# A nanobody interface with UPF0102 protein Nmul_A0195

The target is the UPF0102 protein Nmul_A0195 from Nitrosospira multiformis, and the binder is a nanobody (VHH). All structures and effects on binding described here are predicted by computation, and none has been measured. Residues are numbered sequentially along each chain, with no antibody numbering scheme.

Target sequence: MTLRLKGNQAERYAEAFLAGHRLVLVQRNYRCRFGEIDLIMRDGETLVFVEVRMRTNRNFGDAGSSITLSKQRKVVRAARHYLLSLRTEPCCRFDAVLLSGNEGRDIEWIRNAFDVNYS

Starting design: EVQLVESGGGLVQPGGSLTLSCAASGFTVSNAVMAWYRQAPGKKRELVAGILDDGETKYADSVKGRFTISRDNAKNSVYLQMNSLRAEDTAVYYCAANDPRRARTVHFEYWGQGTLVTVSS

Predicted complex (target, then binder):
Amino acid sequence: MTLRLKGNQAERYAEAFLAGHRLVLVQRNYRCRFGEIDLIMRDGETLVFVEVRMRTNRNFGDAGSSITLSKQRKVVRAARHYLLSLRTEPCCRFDAVLLSGNEGRDIEWIRNAFDVNYS
Amino acid sequence: EVQLVESGGGLVQPGGSLTLSCAASGFTVSNAVMAWYRQAPGKKRELVAGILDDGETKYADSVKGRFTISRDNAKNSVYLQMNSLRAEDTAVYYCAANDPRRARTVHFEYWGQGTLVTVSS
Repeated sequence: MTLRLKGNQAERYAEAFLAGHRLVLVQRNYRCRFGEIDLIMRDGETLVFVEVRMRTNRNFGDAGSSITLSKQRKVVRAARHYLLSLRTEPCCRFDAVLLSGNEGRDIEWIRNAFDVNYS
Repeated sequence: EVQLVESGGGLVQPGGSLTLSCAASGFTVSNAVMAWYRQAPGKKRELVAGILDDGETKYADSVKGRFTISRDNAKNSVYLQMNSLRAEDTAVYYCAANDPRRARTVHFEYWGQGTLVTVSS
């Protein structure tokens, strides 16, 4: 029987990995009508919105690029919604954690993972 | 470049009303997240009201039911209607905007110079 990471296991592995790099959990699975954010962490004074992704060997190149851009926009909108619930305005960034391999042993952490410049 | 110009502040008695205006230039308010913040002397700047790019509004608990944020796309402006004013509403009020063309950050990059609201007998 082949072990595969499930979505909630992937988020737990990503959370543990980031905690090992001194990030502190603020909230899991923030949802609003615009979208959702897998993890909200704090890196010192900076609020970090984290997208957790499972890398697969299935070919989603043509659909994956389109979905990724749409997902980025939804995450940004959800983050703006979250920030307007805060009394003050923290520094922020968007990170991604990509997991693959057996039991998530291959972890790639991409700081500032979203290119959200619209020219 | 981008400018936010607040107006409408002044002296008002408790229980009174004021309308603040924020005129924007250099971008279109219809697609922006806009907010009003206020800062009283000796205090940190705090959120008063926000309006998201789809028109959803959010309010600080201390002003909910008394203040209304709105957007006028034809005038490229955002307003704060303030009713039932109290002494604790005395502050400099700032308009803030997140430029949708600079979407790599979610916090407000553009701020006006502020307009003073004084609520006093």

The starting design sits across a target helix that carries R77, R80, H81, L83 and L84. From CDR2, L52 and K58 rest against target H81 and L84, E56 hydrogen-bonds to H81, and D53 and D54 form salt bridges with R77 and R33, respectively. From CDR3, N98 hydrogen-bonds to target R80, V106 lies against R80, L83 and F94, and F108 meets L84. The framework reaches the loop after the helix, where binder R45 and E46 pair with target E89 and R87.

Each trial makes one swap in the current lead, which is initially the starting design.

## CDR2 and CDR3 along the target helix

In trial 1, K58D is predicted to be very harmful. The binder's lysine lies against target H81 and L84, whereas the aspartate variant has no reliable modelled placement. The swap both shortens the side chain and reverses its charge, so either change could be responsible.

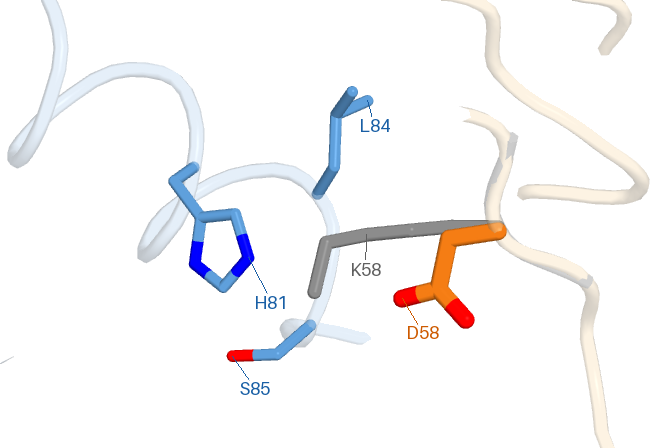
K58D laid onto the earlier design's pose, with the old side chain gray, the new one orange, and target H81, L84 and S85 blue. Throughout, dashed lines are the polar contacts of just the one model drawn; some don't hold up in repeat predictions, and the text doesn't count them.

K58V, in trial 2, is far inferior by the score, and the model cannot place it with confidence. Valine brings no negative charge, so an added acid is unlikely to be the whole problem at this position. A short, branched side chain probably cannot cover target H81 and L84 as lysine does.

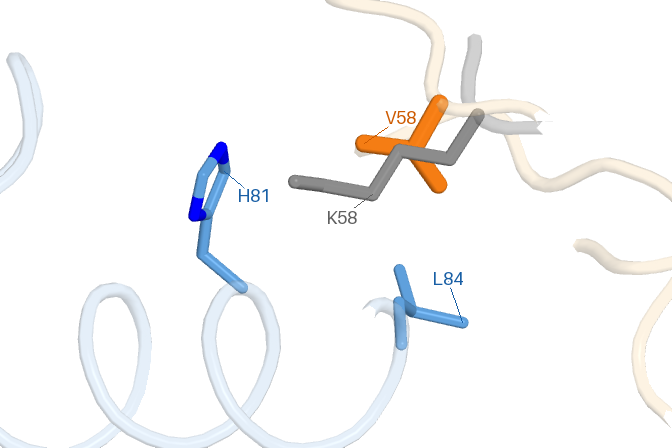
K58V beside target H81 and L84.

Trial 3, V106D, is predicted to destabilize the complex greatly. This CDR3 valine contacts target R80, L83 and F94, and no dependable arrangement emerges for the aspartate variant. A likely reason is the cost of stripping water from a carboxylate to set it against leucine and phenylalanine.

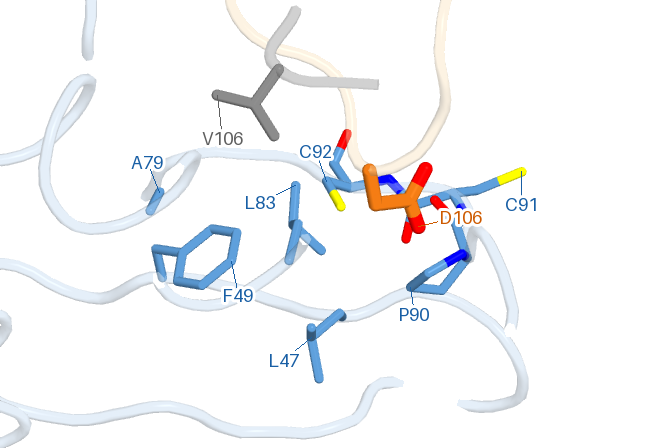
V106D laid onto the earlier design's pose, near target F49, A79, L83 and C92.

The swap in trial 4, T105R, is predicted to be helpful and gives the new current lead. Threonine only grazes target R80 and V116, while the longer arginine lies against N117. The extra reach may put a little-used CDR3 position to work, though nothing suggests that the charge matters.

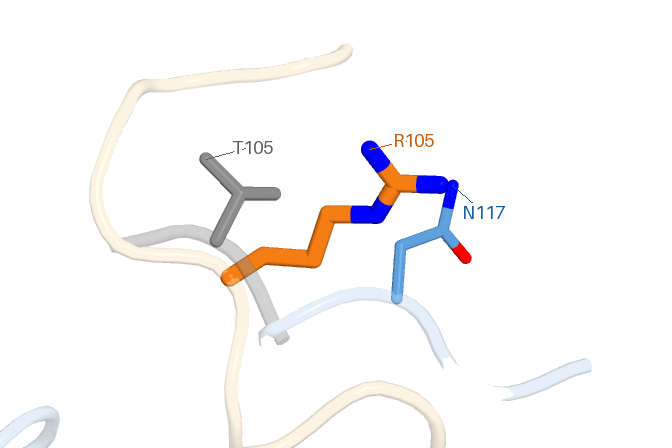
T105R near target N117, with the old binder laid onto the new pose.

L52F is inferior by the score in trial 5. The CDR2 leucine touches target H81 and L84, and phenylalanine keeps both while adding F34. The contacts alone do not explain the decline, although a rigid ring may fit this space less comfortably.

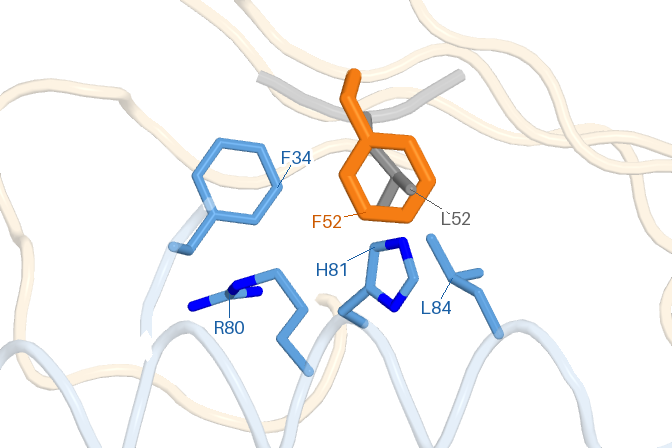
L52F among target F34, R80, H81 and L84.

Trial 6 makes K58T, which is predicted to be strongly deleterious. With the lysine gone from target H81 and L84, the binder's position becomes uncertain. Threonine resembles valine in shape but is polar, which points to length as a shortcoming shared by these replacements.

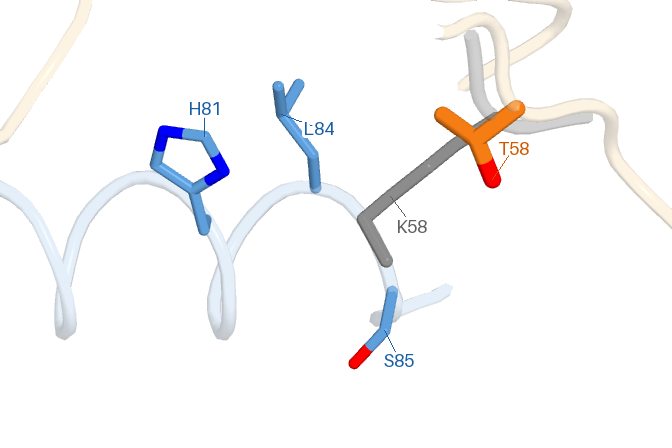
K58T with target H81, L84 and S85.

F108G, in trial 7, is predicted to be severely harmful. The CDR3 ring rests on target L84, and the glycine variant yields no trustworthy complex. Glycine removes that hydrophobic surface and also frees the backbone, which could loosen the loop.

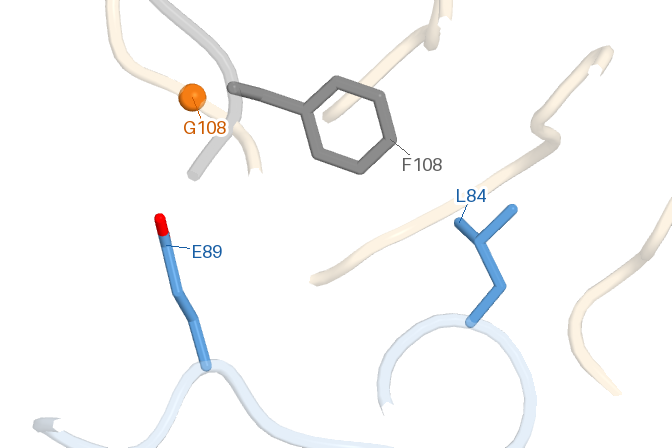
F108G beside target L84 and E89.

In trial 8, D53E is predicted to be neutral, so the current lead keeps D53. Both acids form a salt bridge with target R77, and glutamate also touches F34. The charge pair appears to tolerate an extra methylene without profiting from the added contact.

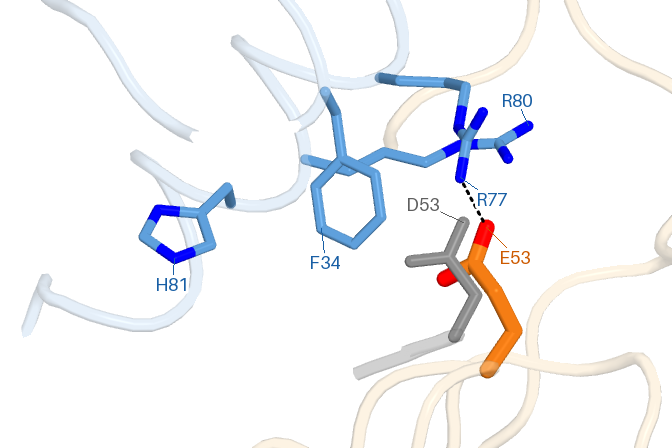
D53E with target F34, R77, R80 and H81.

## Around target R80, L84 and R73

Trial 9, R105V, is superior by the score and is carried forward. The arginine's contact with target N117 gives way to a hydrogen bond from the valine's backbone to R80. Binder R102 also gains a backbone hydrogen bond to R80, binder N98 and E56 settle against target R80 and R33 respectively, and binder H107 loses contact with target C92. Valine's side chain cannot hydrogen-bond, so it may act by favoring a CDR3 shape that presents the backbone to R80.

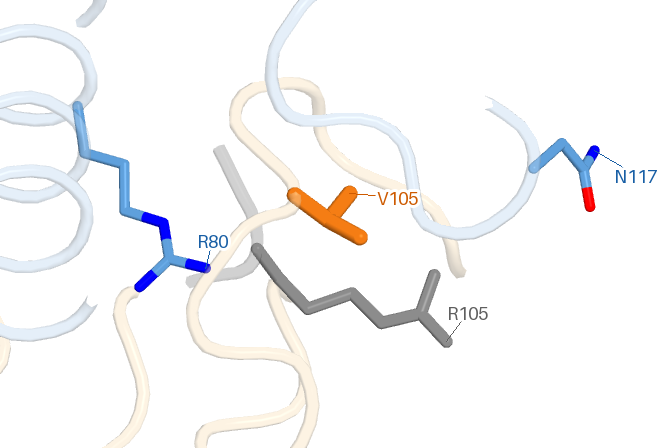
R105V with target R80 and N117.

L52N is predicted to destabilize the complex severely in trial 10. In the current lead, the leucine touches target F34, H81 and L84, but the asparagine variant cannot be placed reliably. Asparagine is similar in size, so its polar amide is the likely mismatch with this largely hydrophobic patch.

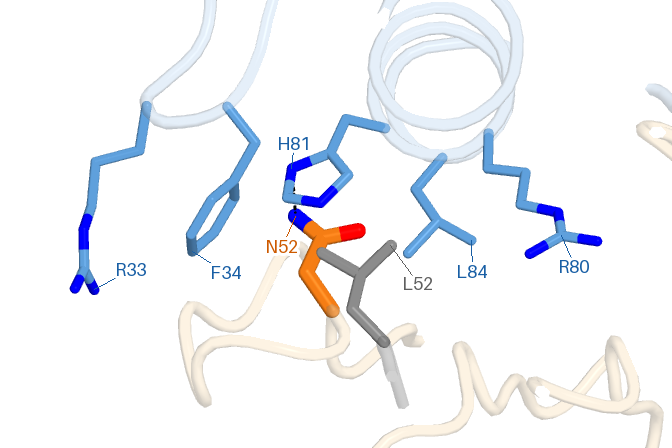
L52N among target R33, F34, R80, H81 and L84.

In trial 11, F108M is far inferior by the score. The phenylalanine now lies against both target L84 and E89, and methionine leaves the binding arrangement unresolved. Together with the glycine result, this suggests that the position needs the breadth and rigidity of a ring, which a flexible hydrophobic chain does not supply.

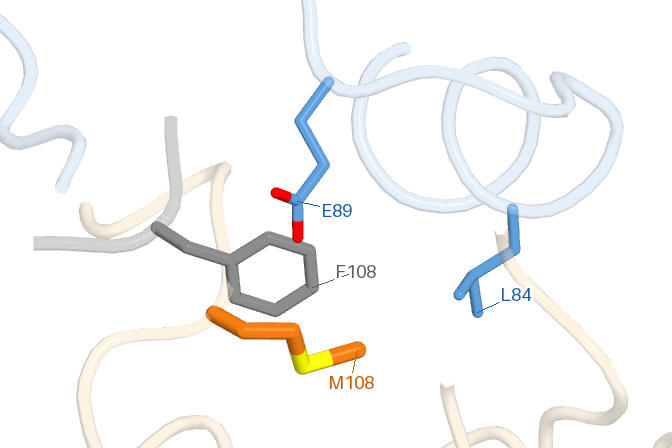
F108M beside target L84 and E89.

A103E, the swap in trial 12, is predicted to be harmless but brings no clear gain and is not kept. Alanine touches target R73, and glutamate adds a salt bridge to it. Meanwhile binder V106 trades target V76 for R80, and binder H107 meets target Y118. The new charge pair may only repay the cost of desolvating and ordering its side chains.

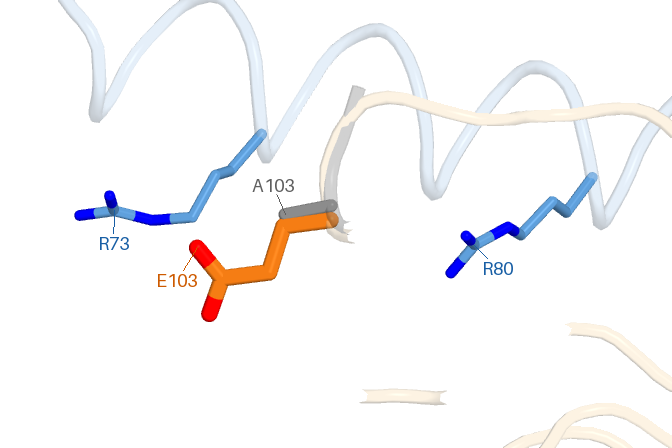
A103E near target R73 and R80.

Trial 13 introduces N98D, which is predicted to be highly deleterious. The CDR3 asparagine rests against target R80, and the aspartate variant has no convincing placement. An acid beside an arginine might seem a natural match, and the contacts do not explain why it fares so badly.

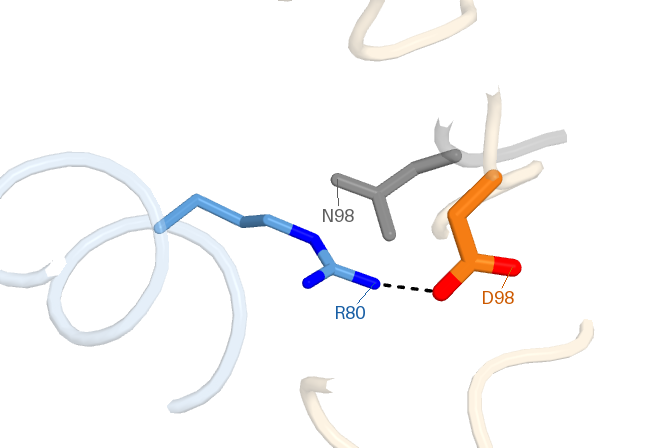
N98D beside target R80.

## The target's E89 to C92 stretch and the neighboring helix

In trial 14, H107N is predicted to stabilize the complex, and the variant becomes the current lead. Histidine makes only glancing contact with target E89. Asparagine hydrogen-bonds to E89, fits against E89 and C92, and forms hydrogen bonds with the backbone of P90 and C92. Next to it, binder V106 shifts from target V76 to R80. A compact amide that both donates and accepts hydrogen bonds seems well suited to this stretch of backbone.

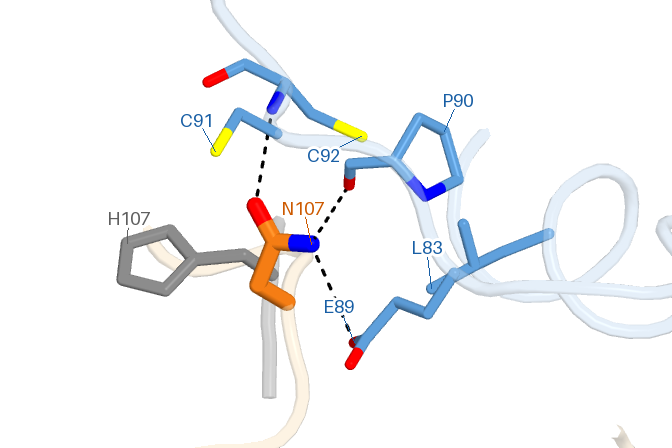
H107N with target L83, E89, P90, C91 and C92.

N98D, repeated on this lead in trial 15, is predicted to be harmful. Aspartate keeps the contact with target R80 and adds a salt bridge, and binder V106 gains target L83, but binder R102 loses its backbone hydrogen bond to R80. The acid may compete with the CDR3 backbone for that arginine. The penalty is smaller than in trial 13, perhaps because binder N107 helps hold the loop in place.

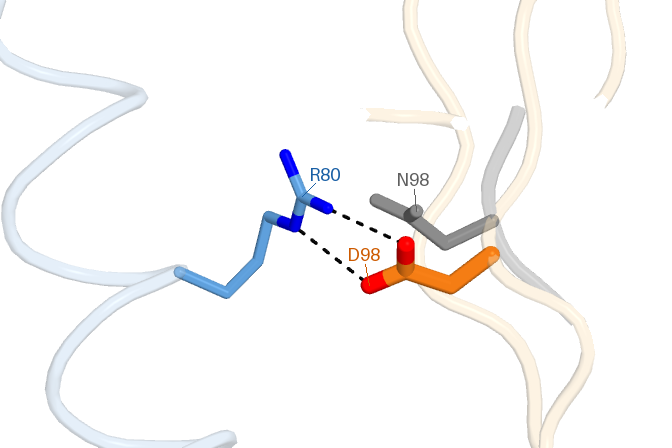
N98D, in the design carrying N107, beside target R80.

Trial 16 repeats K58V, which is inferior by the score. Lysine here hydrogen-bonds to target H81 and lies against both H81 and L84, while valine retains only L84. This supports the idea that the position needs enough length to reach the histidine. The loss is milder than in trial 2, possibly because the altered CDR3 gives more support.

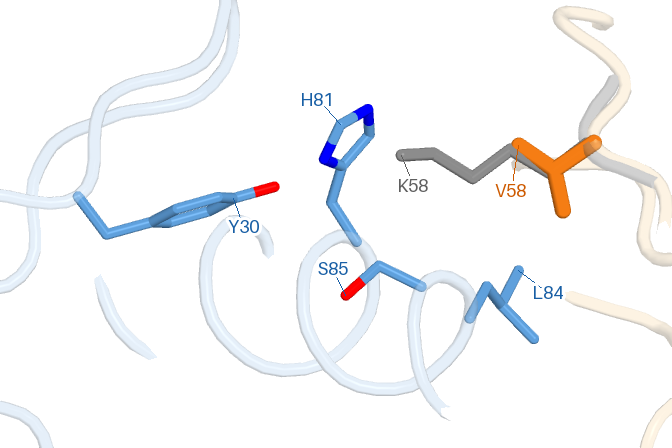
K58V with target Y30, H81, L84 and S85.

V106E is predicted to be very harmful in trial 17. The valine is nestled among target A79, R80, C92 and F94, and the model finds no secure position for the glutamate variant. Both acids have now fared badly here, on different leads, which suggests that this mostly nonpolar site rejects negative charge despite the nearby arginine.

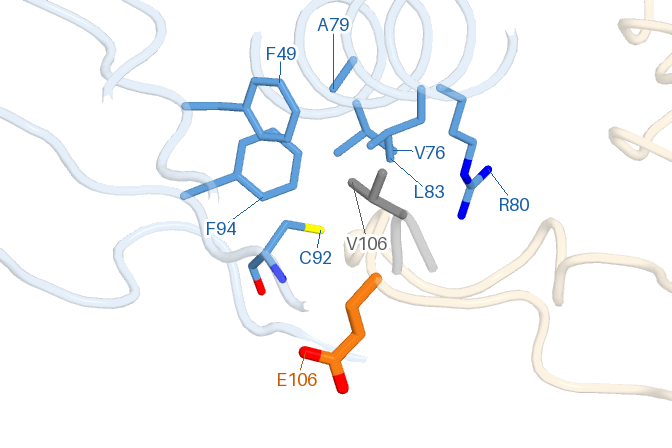
V106E among target F49, V76, A79, R80, L83, C92 and F94.

Trial 18, N107G, is predicted to be deleterious. The hydrogen bonds to target E89, P90 and C92 disappear, and glycine only brushes L83 and E89. Binder R104 and V106 pick up contacts with target Q72 and V76, respectively, but these do not compensate. The benefit of asparagine therefore seems to involve its own bonds, beyond any relief from histidine's bulk.

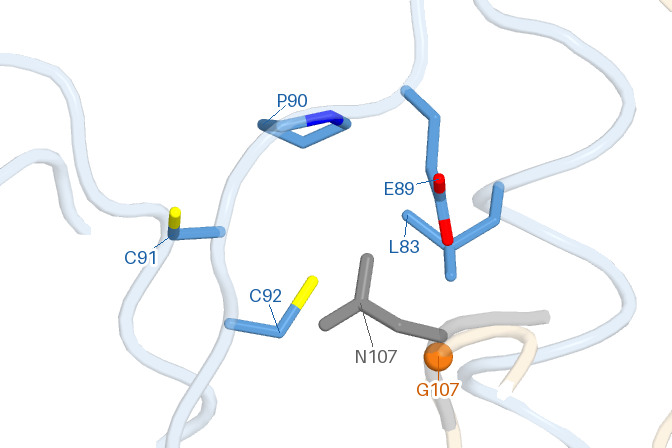
N107G with target L83, E89, P90, C91 and C92.

In trial 19, A103S is predicted to be neutral, and the current lead is unchanged. Alanine rests on target R73, whereas serine only skims R73, V76 and R80. Elsewhere, binder N107 gains a contact with target C91. As with glutamate, the contacts shift with little consequence, so position 103 appears to be peripheral.

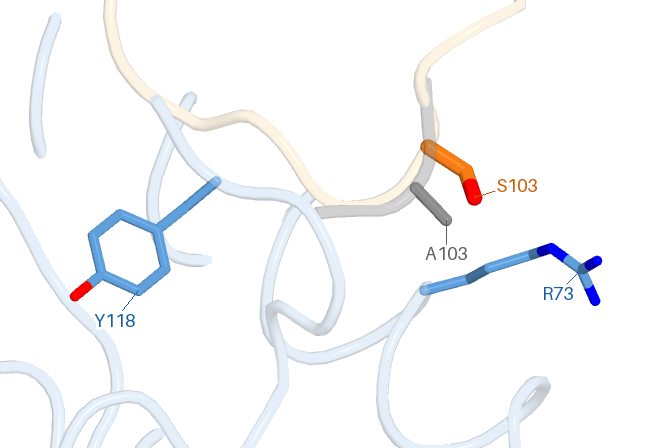
A103S near target R73 and Y118.

## The whole interface

The best design of the series is the lead from trial 14, which differs from the start by T105V+H107N. It is far superior to the starting design by the score, and its interface is predicted with confidence.

Final design: EVQLVESGGGLVQPGGSLTLSCAASGFTVSNAVMAWYRQAPGKKRELVAGILDDGETKYADSVKGRFTISRDNAKNSVYLQMNSLRAEDTAVYYCAANDPRRARVVNFEYWGQGTLVTVSS

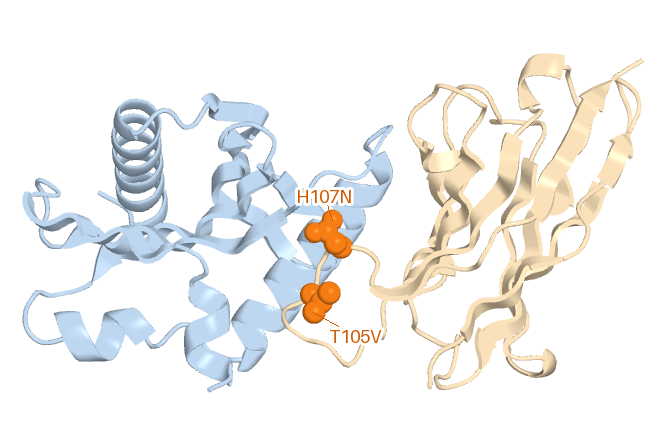
The final complex, with the target pale blue, the binder pale orange, and the side chains changed by T105V+H107N as orange spheres.

The predictions favor a binder that covers the nonpolar surface along the target helix and adds well-placed hydrogen bonds at its edges. In CDR3, that means a small hydrophobic valine at 106 against target A79, C92 and F94, and a phenylalanine ring at 108 over L84. Asparagine at 107 supplies hydrogen bonds to target E89 and the backbone of P90 and C92. Around target R80, the preferred arrangement has a neutral asparagine at binder position 98 and valine at 105, with the binder's backbone making the hydrogen bonds.

In CDR2, the predictions favor leucine at 52 against target F34, H81 and L84, and the long lysine at 58 reaching H81. Either acid serves at 53 opposite target R77, and CDR3 position 103 accepts alanine, serine or glutamate about equally. The contacts made by binder D54, E56 and the framework are present in the final model, but no trial tests them.

The swaps to avoid, by these predictions, are acids at binder positions 98 and 106, short side chains at 58, asparagine or phenylalanine at 52, glycine at 107, and loss of the ring at 108. An added salt bridge or contact is not enough on its own to improve predicted binding, and it is best judged alongside what the neighboring residues lose.